Researcher: The target is a Type II toxin-antitoxin system RelE/ParE family toxin from Neolewinella.

Target sequence: MPTFALNKMELPVTASVEVCWLEIDGSAPFVDFTARMEKSGKRSDLVKLSVLFEEIAHGRQLPRNALKELKGVPAEDDWREYELRKNQIRVYFFLIPPDNNIVVMGEFKKKDKEQRKNITKFREIKAAFKAAYLRGELEEE

Starting minibinder: GERMIRIVERMIEESDDPELKEAFRLIRAYLESGSEEDRRRAVEALRELGLEELAEAFEDGGPYAQFIIMDHLFELRKAIRAARR

Structure prediction before any mutation:
């Protein structure tokens, strides 16, 4: 079974809501994505993402073209799911109520079929994490 | 953050290389203090070990540095654990 840990995202602001990224089995899909962005010369896009995370941490409303709530979450699941959008970048995160945002993975914009595959992967990770979280089985800080 | 400190502490415990252990102790000191002197010492130790990309990430400190640092720390941890098998 996978092991999970939460890492608080270091932001240059005093946060009114939490932003964390998800560590899975001693690595992290979001960290892997940022490494790919750097190696492909996309540092400016990383800076743009950090601005969006700062806005989230301030509790500010993002424009609809920057943040989309994903459909298809079962009615009994109160952990809402989101797609953060900037240029060609998509970042998937979910909200643990009331205000803990868990960043799971990122990708460059894909065709709809490929994006649906990545959203399915995101949801599989969320489900496994939620099971571990509810059992109190996260790795400690 | 605190998770990064825990990972570094675990790597100190798991590594059999005294020079690598010392570099991680300096990194931990910097993560705890935030001081420029501690950052410089950690960067110097990393460069002496040939870990240039990790040293640059600590030295530059831009808004993406935390992710680059964690990517390198995860890879180093994998290497340390593989060497123990």
């Amino acid at each position: 079974m996978p092991t999970f840990a939460l890492n608080k995202m270091e932001l240059p602001v005093t946060a009114s809501v939490e932003v964390c990224w998800l560590e899975i089995d001693g690595s992290a899909p979001f960290v892997d994505f940022t490494a790919r962005m750097e190696k492909s010369g996309k540092r400016s896009d990383l800076v743009k993402l950090s601005v969006l995370f700062e806005e989230i941490a301030h509790g500010r409303q993002l424009p609809r073209n920057a943040l989309k709530e994903l459909k298809g979450v079962p009615a009994e699941d109160d952990w809402r799911e989101y797609e953060l959008r900037k240029n060609q970048i998509r970042v998937y995160f979910f909200l643990i109520p009331p205000d803990n945002n868990i960043v799971v993975m990122g990708e460059f914009k894909k065709k709809d079929k490929e994006q649906r595959k990545n959203i399915t992967k995101f949801r599989e990770i969320k489900a496994a994490f939620k099971a571990a979280y509810l059992r109190g089985e996260l790795e400690e800080e | 953050g605190e998770r990064m400190i825990r990972i570094v502490e675990r790597m100190i415990e798991e590594s059999d290389d005294p020079e690598l252990k010392e570099a991680f102790r300096l990194i931990r000191a910097y993560l705890e203090s935030g001081s420029e002197e501690d950052r410089r010492r950690a960067v110097e130790a990393l460069r002496e070990l040939g870990l240039e990309e990790l040293a640059e990430a600590f030295e530059d400190g831009g808004p993406y540095a935390q992710f680059i640092i964690m990517d390198h720390l995860f890879e180093l941890r994998k290497a340390i654990r593989a060497a123990r098998r």

Every structure and outcome here is a model prediction, not an experimental result.

The first step is I to L at binder position 68. Would you class it as affinity-enhancing, affinity-reducing or neutral?

Modeller: Affinity-enhancing, as predicted. Both side chains rest against target E38, and binder R77 loses its bonds to target E23 and G26, so the contacts don't explain the gain. Leucine may simply suit the binder's fifth helix better. This becomes the reference.

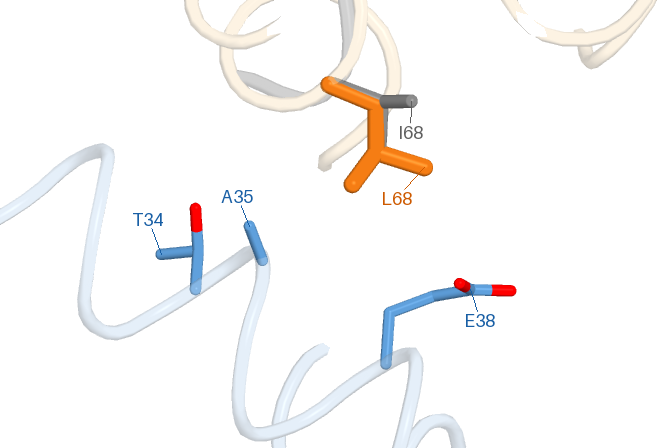
I to L at position 68 near target T34, A35 and E38, with the old side chain gray, the new one orange and the target's residues blue. Each close-up shows one of several predicted models, with close polar atoms joined by dashes; only those that persist from model to model count as bonds in the text.

Researcher: What is your best estimate for R to I at position 10 with K to L at position 78?

Modeller: Binding weakens greatly, by this estimate, and no reliable pose emerges. In the reference, binder R10 has no lasting contact and K78 only grazes target G26 and S27. Trading exposed charges for greasy side chains may be unfavorable, but the contacts offer little explanation. Both mutations are dropped.

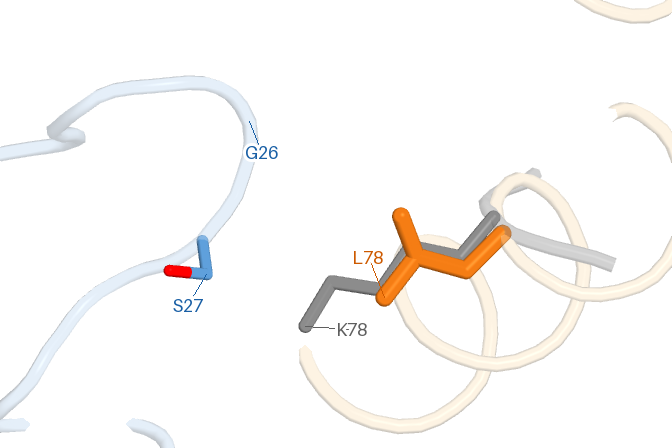
K to L at position 78, overlaid on the reference pose near target G26 and S27.

Researcher: Does K to N at position 78 improve the fit?

Modeller: No, predicted binding worsens sharply. Asparagine makes no stable contact with the target loop, and binder F74 leaves target V31, although binder R77 regains its hydrogen bond to target G26. These changes seem small for such a loss; lysine may also support the helix better. K78 stays.

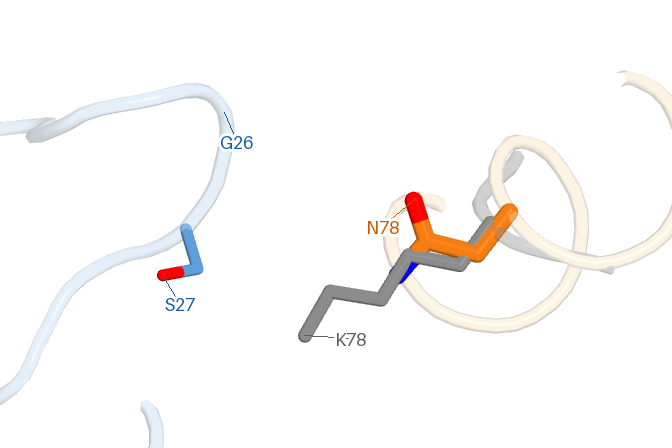
K to N at position 78 beside target G26 and S27.

Researcher: How would you classify P to D at position 63 with Y to M at position 64?

Modeller: Strongly affinity-reducing in the prediction, with the binder's placement left uncertain. Binder P63, in the loop before the fifth helix, sits against target S50. Binder Y64 lies along target R43, L46 and V47 and hydrogen-bonds to R43, which methionine is poorly equipped to do. Either mutation could be responsible, and neither is kept.

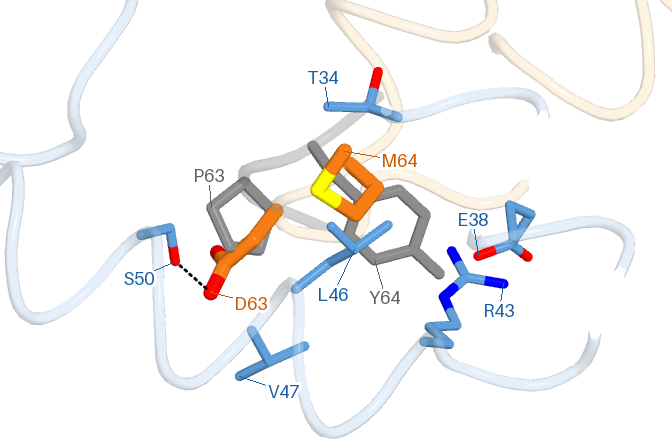
P to D at position 63 and Y to M at position 64 near target R43, L46, V47 and S50.

Researcher: Would D to Y at position 71 with F to L at position 74 strengthen, weaken or preserve binding?

Modeller: Strengthen it, by this estimate. Binder D71 sits uncomfortably near target D32; tyrosine removes that like-charge pairing and covers target V31, D32 and A35. The smaller L74 keeps target G26 and S27 but gives up W21, E23 and V31. Binder K78 gains a hydrogen bond to target S27, and binder R77 a salt bridge to target E23. Charge relief plausibly helps, though the mutations aren't separated. Both enter the reference.

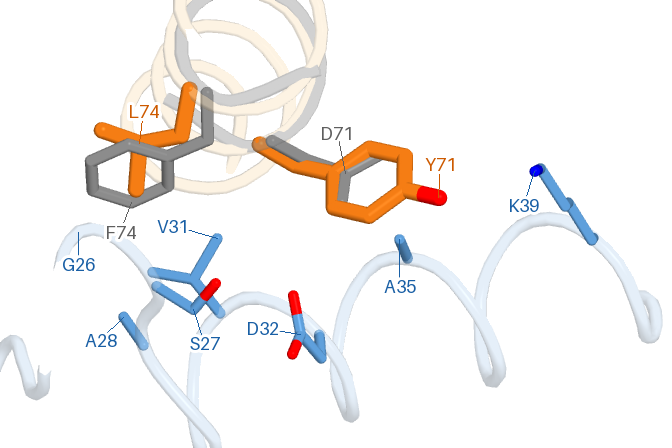
D to Y at position 71 and F to L at position 74 near target G26, S27, V31, D32 and A35.

Researcher: Is the fit better with R to K at position 3 and F to I at position 67?

Modeller: No, modelled binding is far worse, without a dependable pose. Binder R3, in the first helix, forms salt bridges with target E23 and E139, hydrogen-bonds to the E140 backbone and touches A5, N7 and E141. Binder F67 nestles against target M9, W21, F30 and T34. Both regions are disturbed at once, so the cause is unclear. The reference stands.

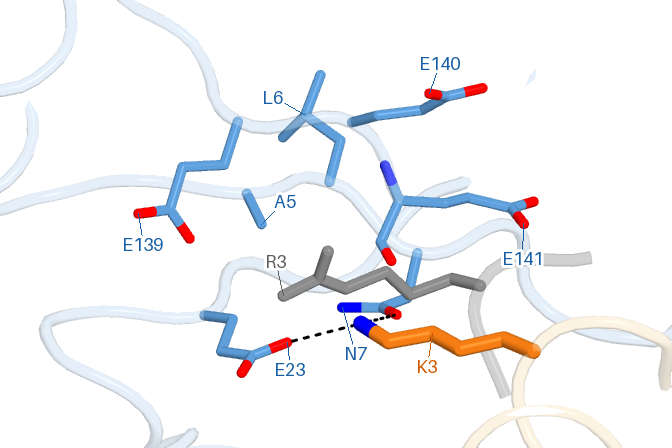
R to K at position 3 near target N7, E23 and E139 to E141.

Researcher: Which class does R to K at position 3 fall into alone?

Modeller: Predicted to be strongly affinity-reducing, so this mutation suffices for a large loss. Lysine keeps the salt bridge to target E23 and hydrogen-bonds to N7, but loses A5, E139 and E140. Positive charge alone seems insufficient: arginine's broad guanidinium group can link the target's strand to its acidic tail. R3 stays.

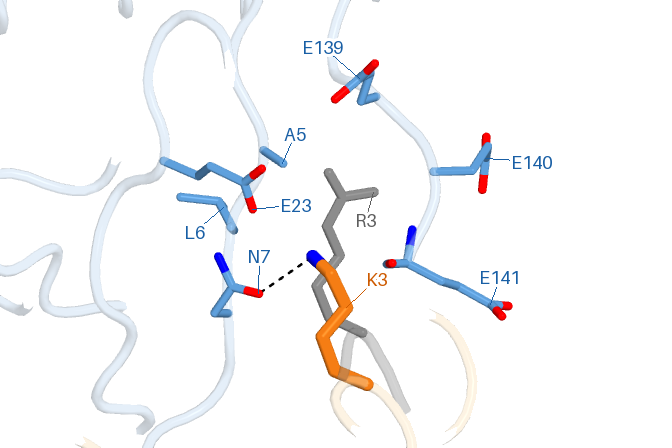
R to K at position 3 among target A5, N7, E23, E139 and E140.

Researcher: And your estimate for R to L at position 3?

Modeller: Much weaker expected binding, with no trustworthy pose. Leucine's side chain offers neither charge nor hydrogen bonds to the target glutamates that arginine engages. It is discarded.

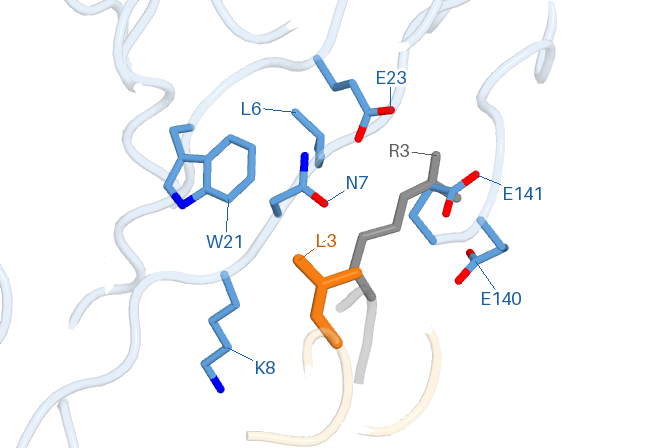
R to L at position 3 near target N7, W21, E23 and E141.

Researcher: Does R to K at position 3 with R to Y at position 77 improve complementarity?

Modeller: No, computed binding falls steeply and the pose is unresolved. Tyrosine cannot reproduce binder R77's salt bridge to target E23, but lysine at position 3 is already costly alone, so this says little about position 77. Neither is retained.

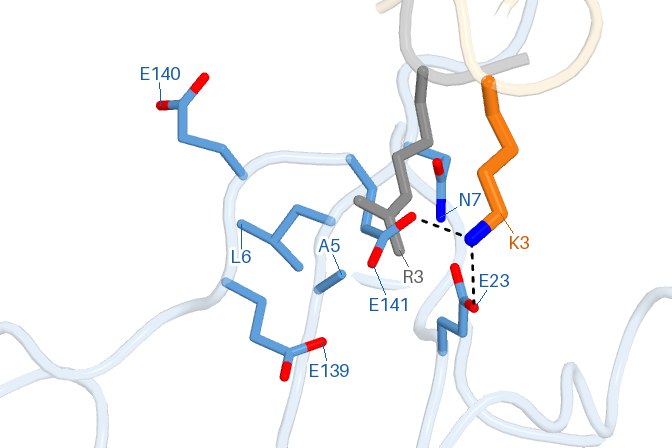
R to K at position 3 beside target E23, E139 and E140.

Researcher: How do you class Y to E at position 64 with L to P at position 74?

Modeller: Heavily affinity-reducing, by prediction, with no convincing placement. Glutamate might pair with target R43, but lacks the ring that covers target L46 and V47. Proline probably distorts the binder helix where L74 meets target G26 and S27. Either could account for the loss, and the reference holds.

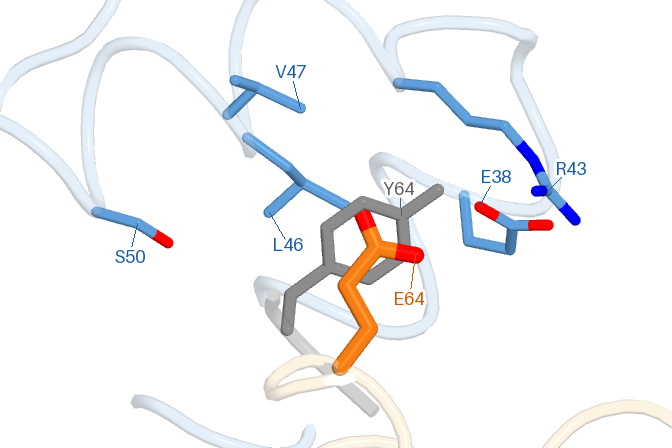
Y to E at position 64, overlaid on the reference pose near target R43, L46 and V47.

Researcher: What do you estimate for Y to L at position 71?

Modeller: Predicted binding weakens greatly, and the binder finds no settled position. Leucine is uncharged too, so avoiding repulsion from target D32 apparently isn't enough. A broad ring may cover target V31, D32 and A35 better. Y71 stays.

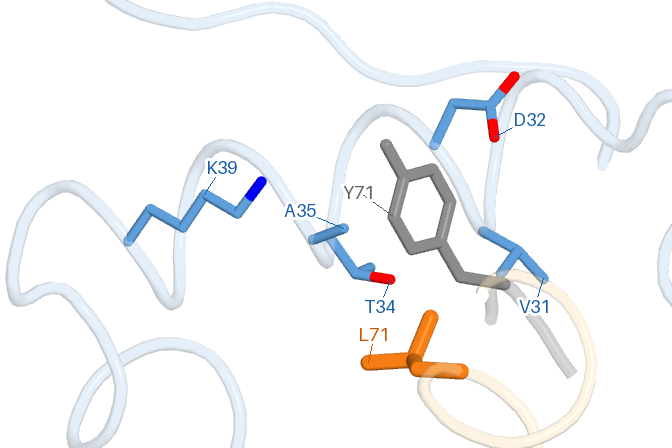
Y to L at position 71 facing target V31, D32 and A35.

Researcher: Does F to N at position 67 give a better fit?

Modeller: No, predicted binding is about unchanged. Asparagine gives up target M9, W21 and F30, but touches V31 and hydrogen-bonds to T34. Binder Y64 picks up target F30 and T34, perhaps compensating, while binder Q66 and L68 lose a hydrogen bond and a packing contact, respectively. The reference keeps F67.

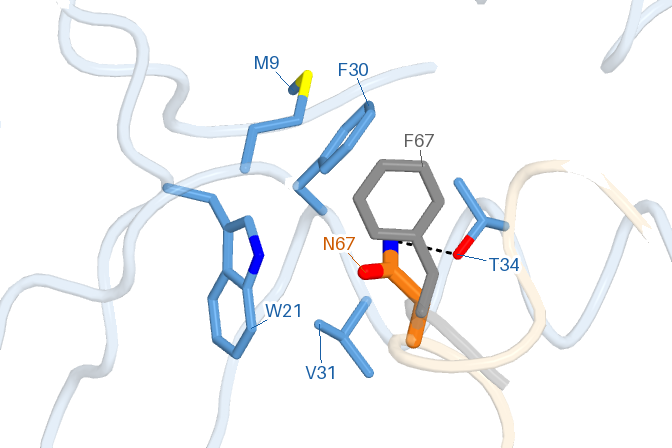
F to N at position 67 near target M9, W21, F30, V31 and T34.

Researcher: Is Q to E at position 66 enhancing, reducing or neutral?

Modeller: About neutral in the prediction. Glutamate preserves the hydrogen bond to target E10's backbone and adds contact with target M9, perhaps offsetting its repulsion from E10. Binder R77 loses its salt bridge. Q66 remains.

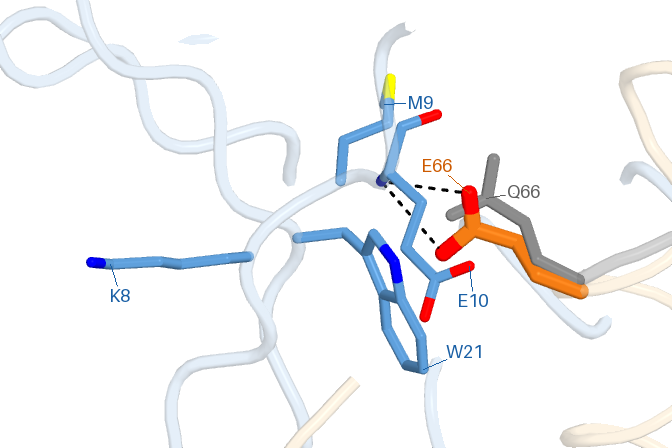
Q to E at position 66 beside target M9 and E10.

Researcher: What is your estimate for R to I at position 3?

Modeller: Far weaker binding, by this estimate. Isoleucine leans on target N7 and K8, but arginine's salt bridges and backbone hydrogen bond vanish. Nonpolar contact appears a poor substitute, so R3 stays.

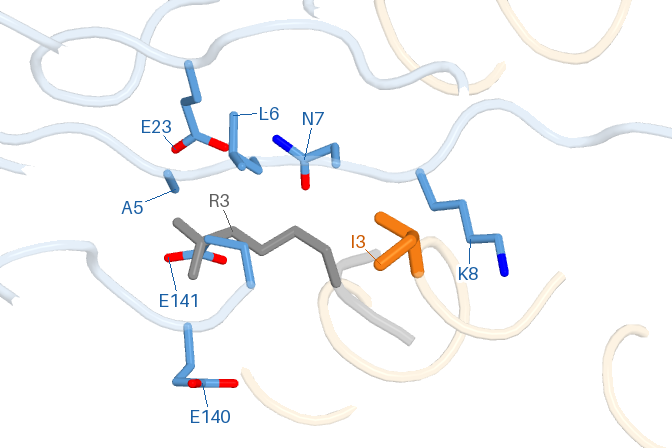
R to I at position 3 near target N7, K8 and E23.

Researcher: Do G to S at position 1 and F to W at position 67 improve complementarity?

Modeller: Yes, modelled binding improves. Serine keeps the backbone hydrogen bond to target E10 and adds packing there. Tryptophan retains target M9, W21, F30 and T34 and also reaches V31, L46, L49, S50 and F53. Filling this largely hydrophobic pocket is a plausible cause, although neither mutation appears alone. Binder R77's salt bridge is lost. Both mutations join the reference.

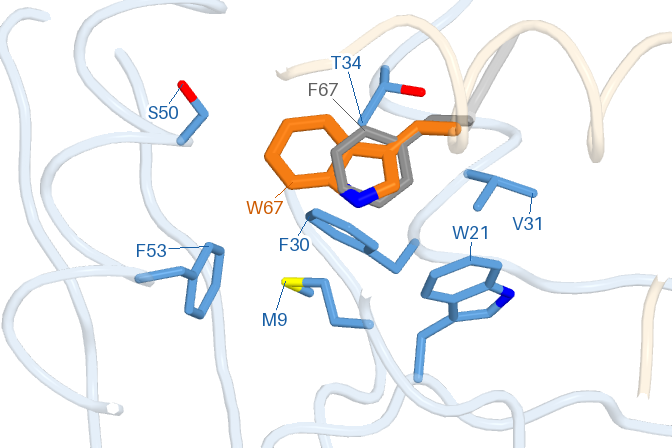
F to W at position 67 among target M9, W21, F30, S50 and F53.

Researcher: How would you classify R to A at position 3 with R to E at position 6?

Modeller: Affinity-reducing, as computed, though less severely than the earlier position 3 variants against their reference. Binder R3's network goes, as does binder R6's hydrogen bond to target E141's backbone; both replacements merely brush E141. Binder R77 reconnects with target E23 and G26, possibly softening the loss. The reference is unchanged.

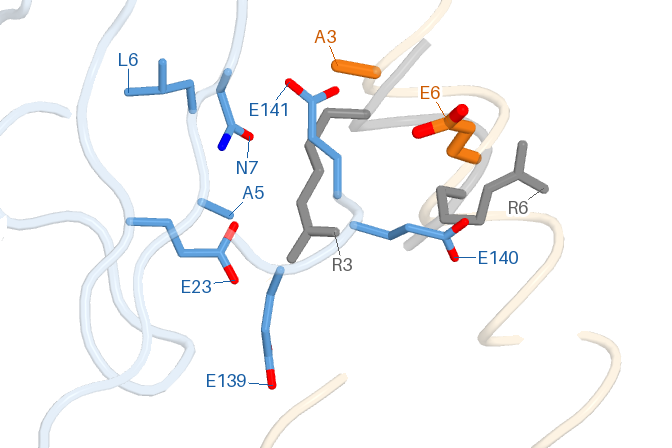
R to A at position 3 and R to E at position 6 near target E23 and E139 to E141.

Researcher: What do you expect from R to H at position 3 with L to E at position 74?

Modeller: Much weaker predicted binding, with no credible pose. Histidine is shorter than arginine and mostly uncharged, while glutamate replaces binder L74's contact with target S27 by a charge on an already acidic face. Both may contribute, and both are dropped.

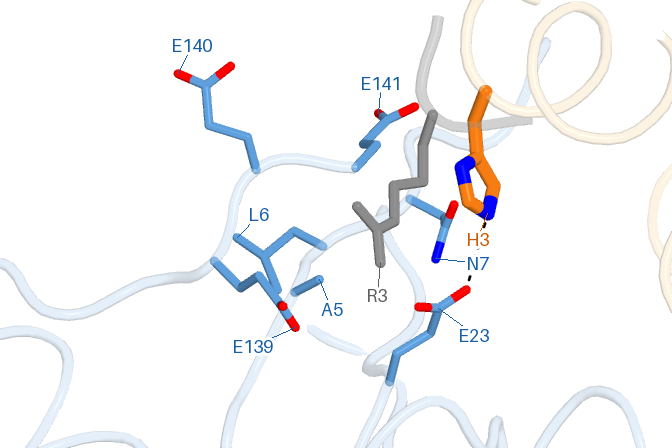
R to H at position 3 near target N7, E23 and E139.

Researcher: Is the fit improved by M to H at position 70 with Y to F at position 71?

Modeller: No, expected binding is about the same. Histidine keeps methionine's contact with target W21 and adds hydrogen bonds to W21 and E23. Phenylalanine covers target V31, D32 and A35 as tyrosine does, suggesting the ring matters more than the hydroxyl. Neither is adopted.

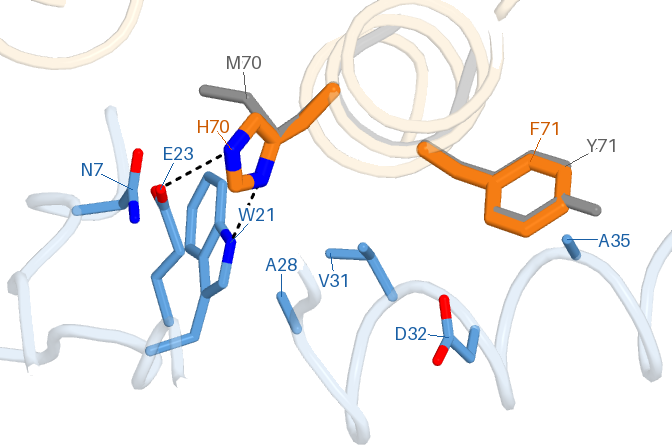
M to H at position 70 and Y to F at position 71 near target W21, E23, V31, D32 and A35.

Researcher: Which design is best overall?

Modeller: The one carrying binder S1, W67, L68, Y71 and L74. Its modelled interface is confident, and its predicted binding far exceeds the start's.

Final sequence: SERMIRIVERMIEESDDPELKEAFRLIRAYLESGSEEDRRRAVEALRELGLEELAEAFEDGGPYAQWLIMYHLLELRKAIRAARR

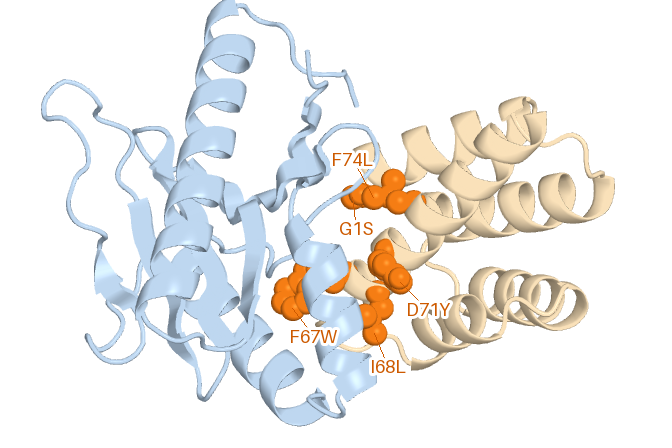
The final complex, with the target pale blue, the binder pale orange and side chains that differ from the start as orange spheres.

Researcher: What does this target want from a binder?

Modeller: The predictions favor arginine at binder position 3, linking target E23 to the acidic tail, with binder R6 alongside. On the fifth helix, they favor an aromatic ring at 71 over target V31 and A35, leucine at 68 and lysine at 78. The best design also fills the pocket around target W21 and F30 with tryptophan at 67, although asparagine there fares about as well as phenylalanine. Binder Y64 and L74 are worth keeping, though they change only in paired mutations, while positions 66 and 70 appear more tolerant. The predictions argue against replacing binder R3, even with lysine, and against leucine at 71 or asparagine at 78. More tentatively, they discourage an acid at 71 facing target D32 and proline within the contact helix.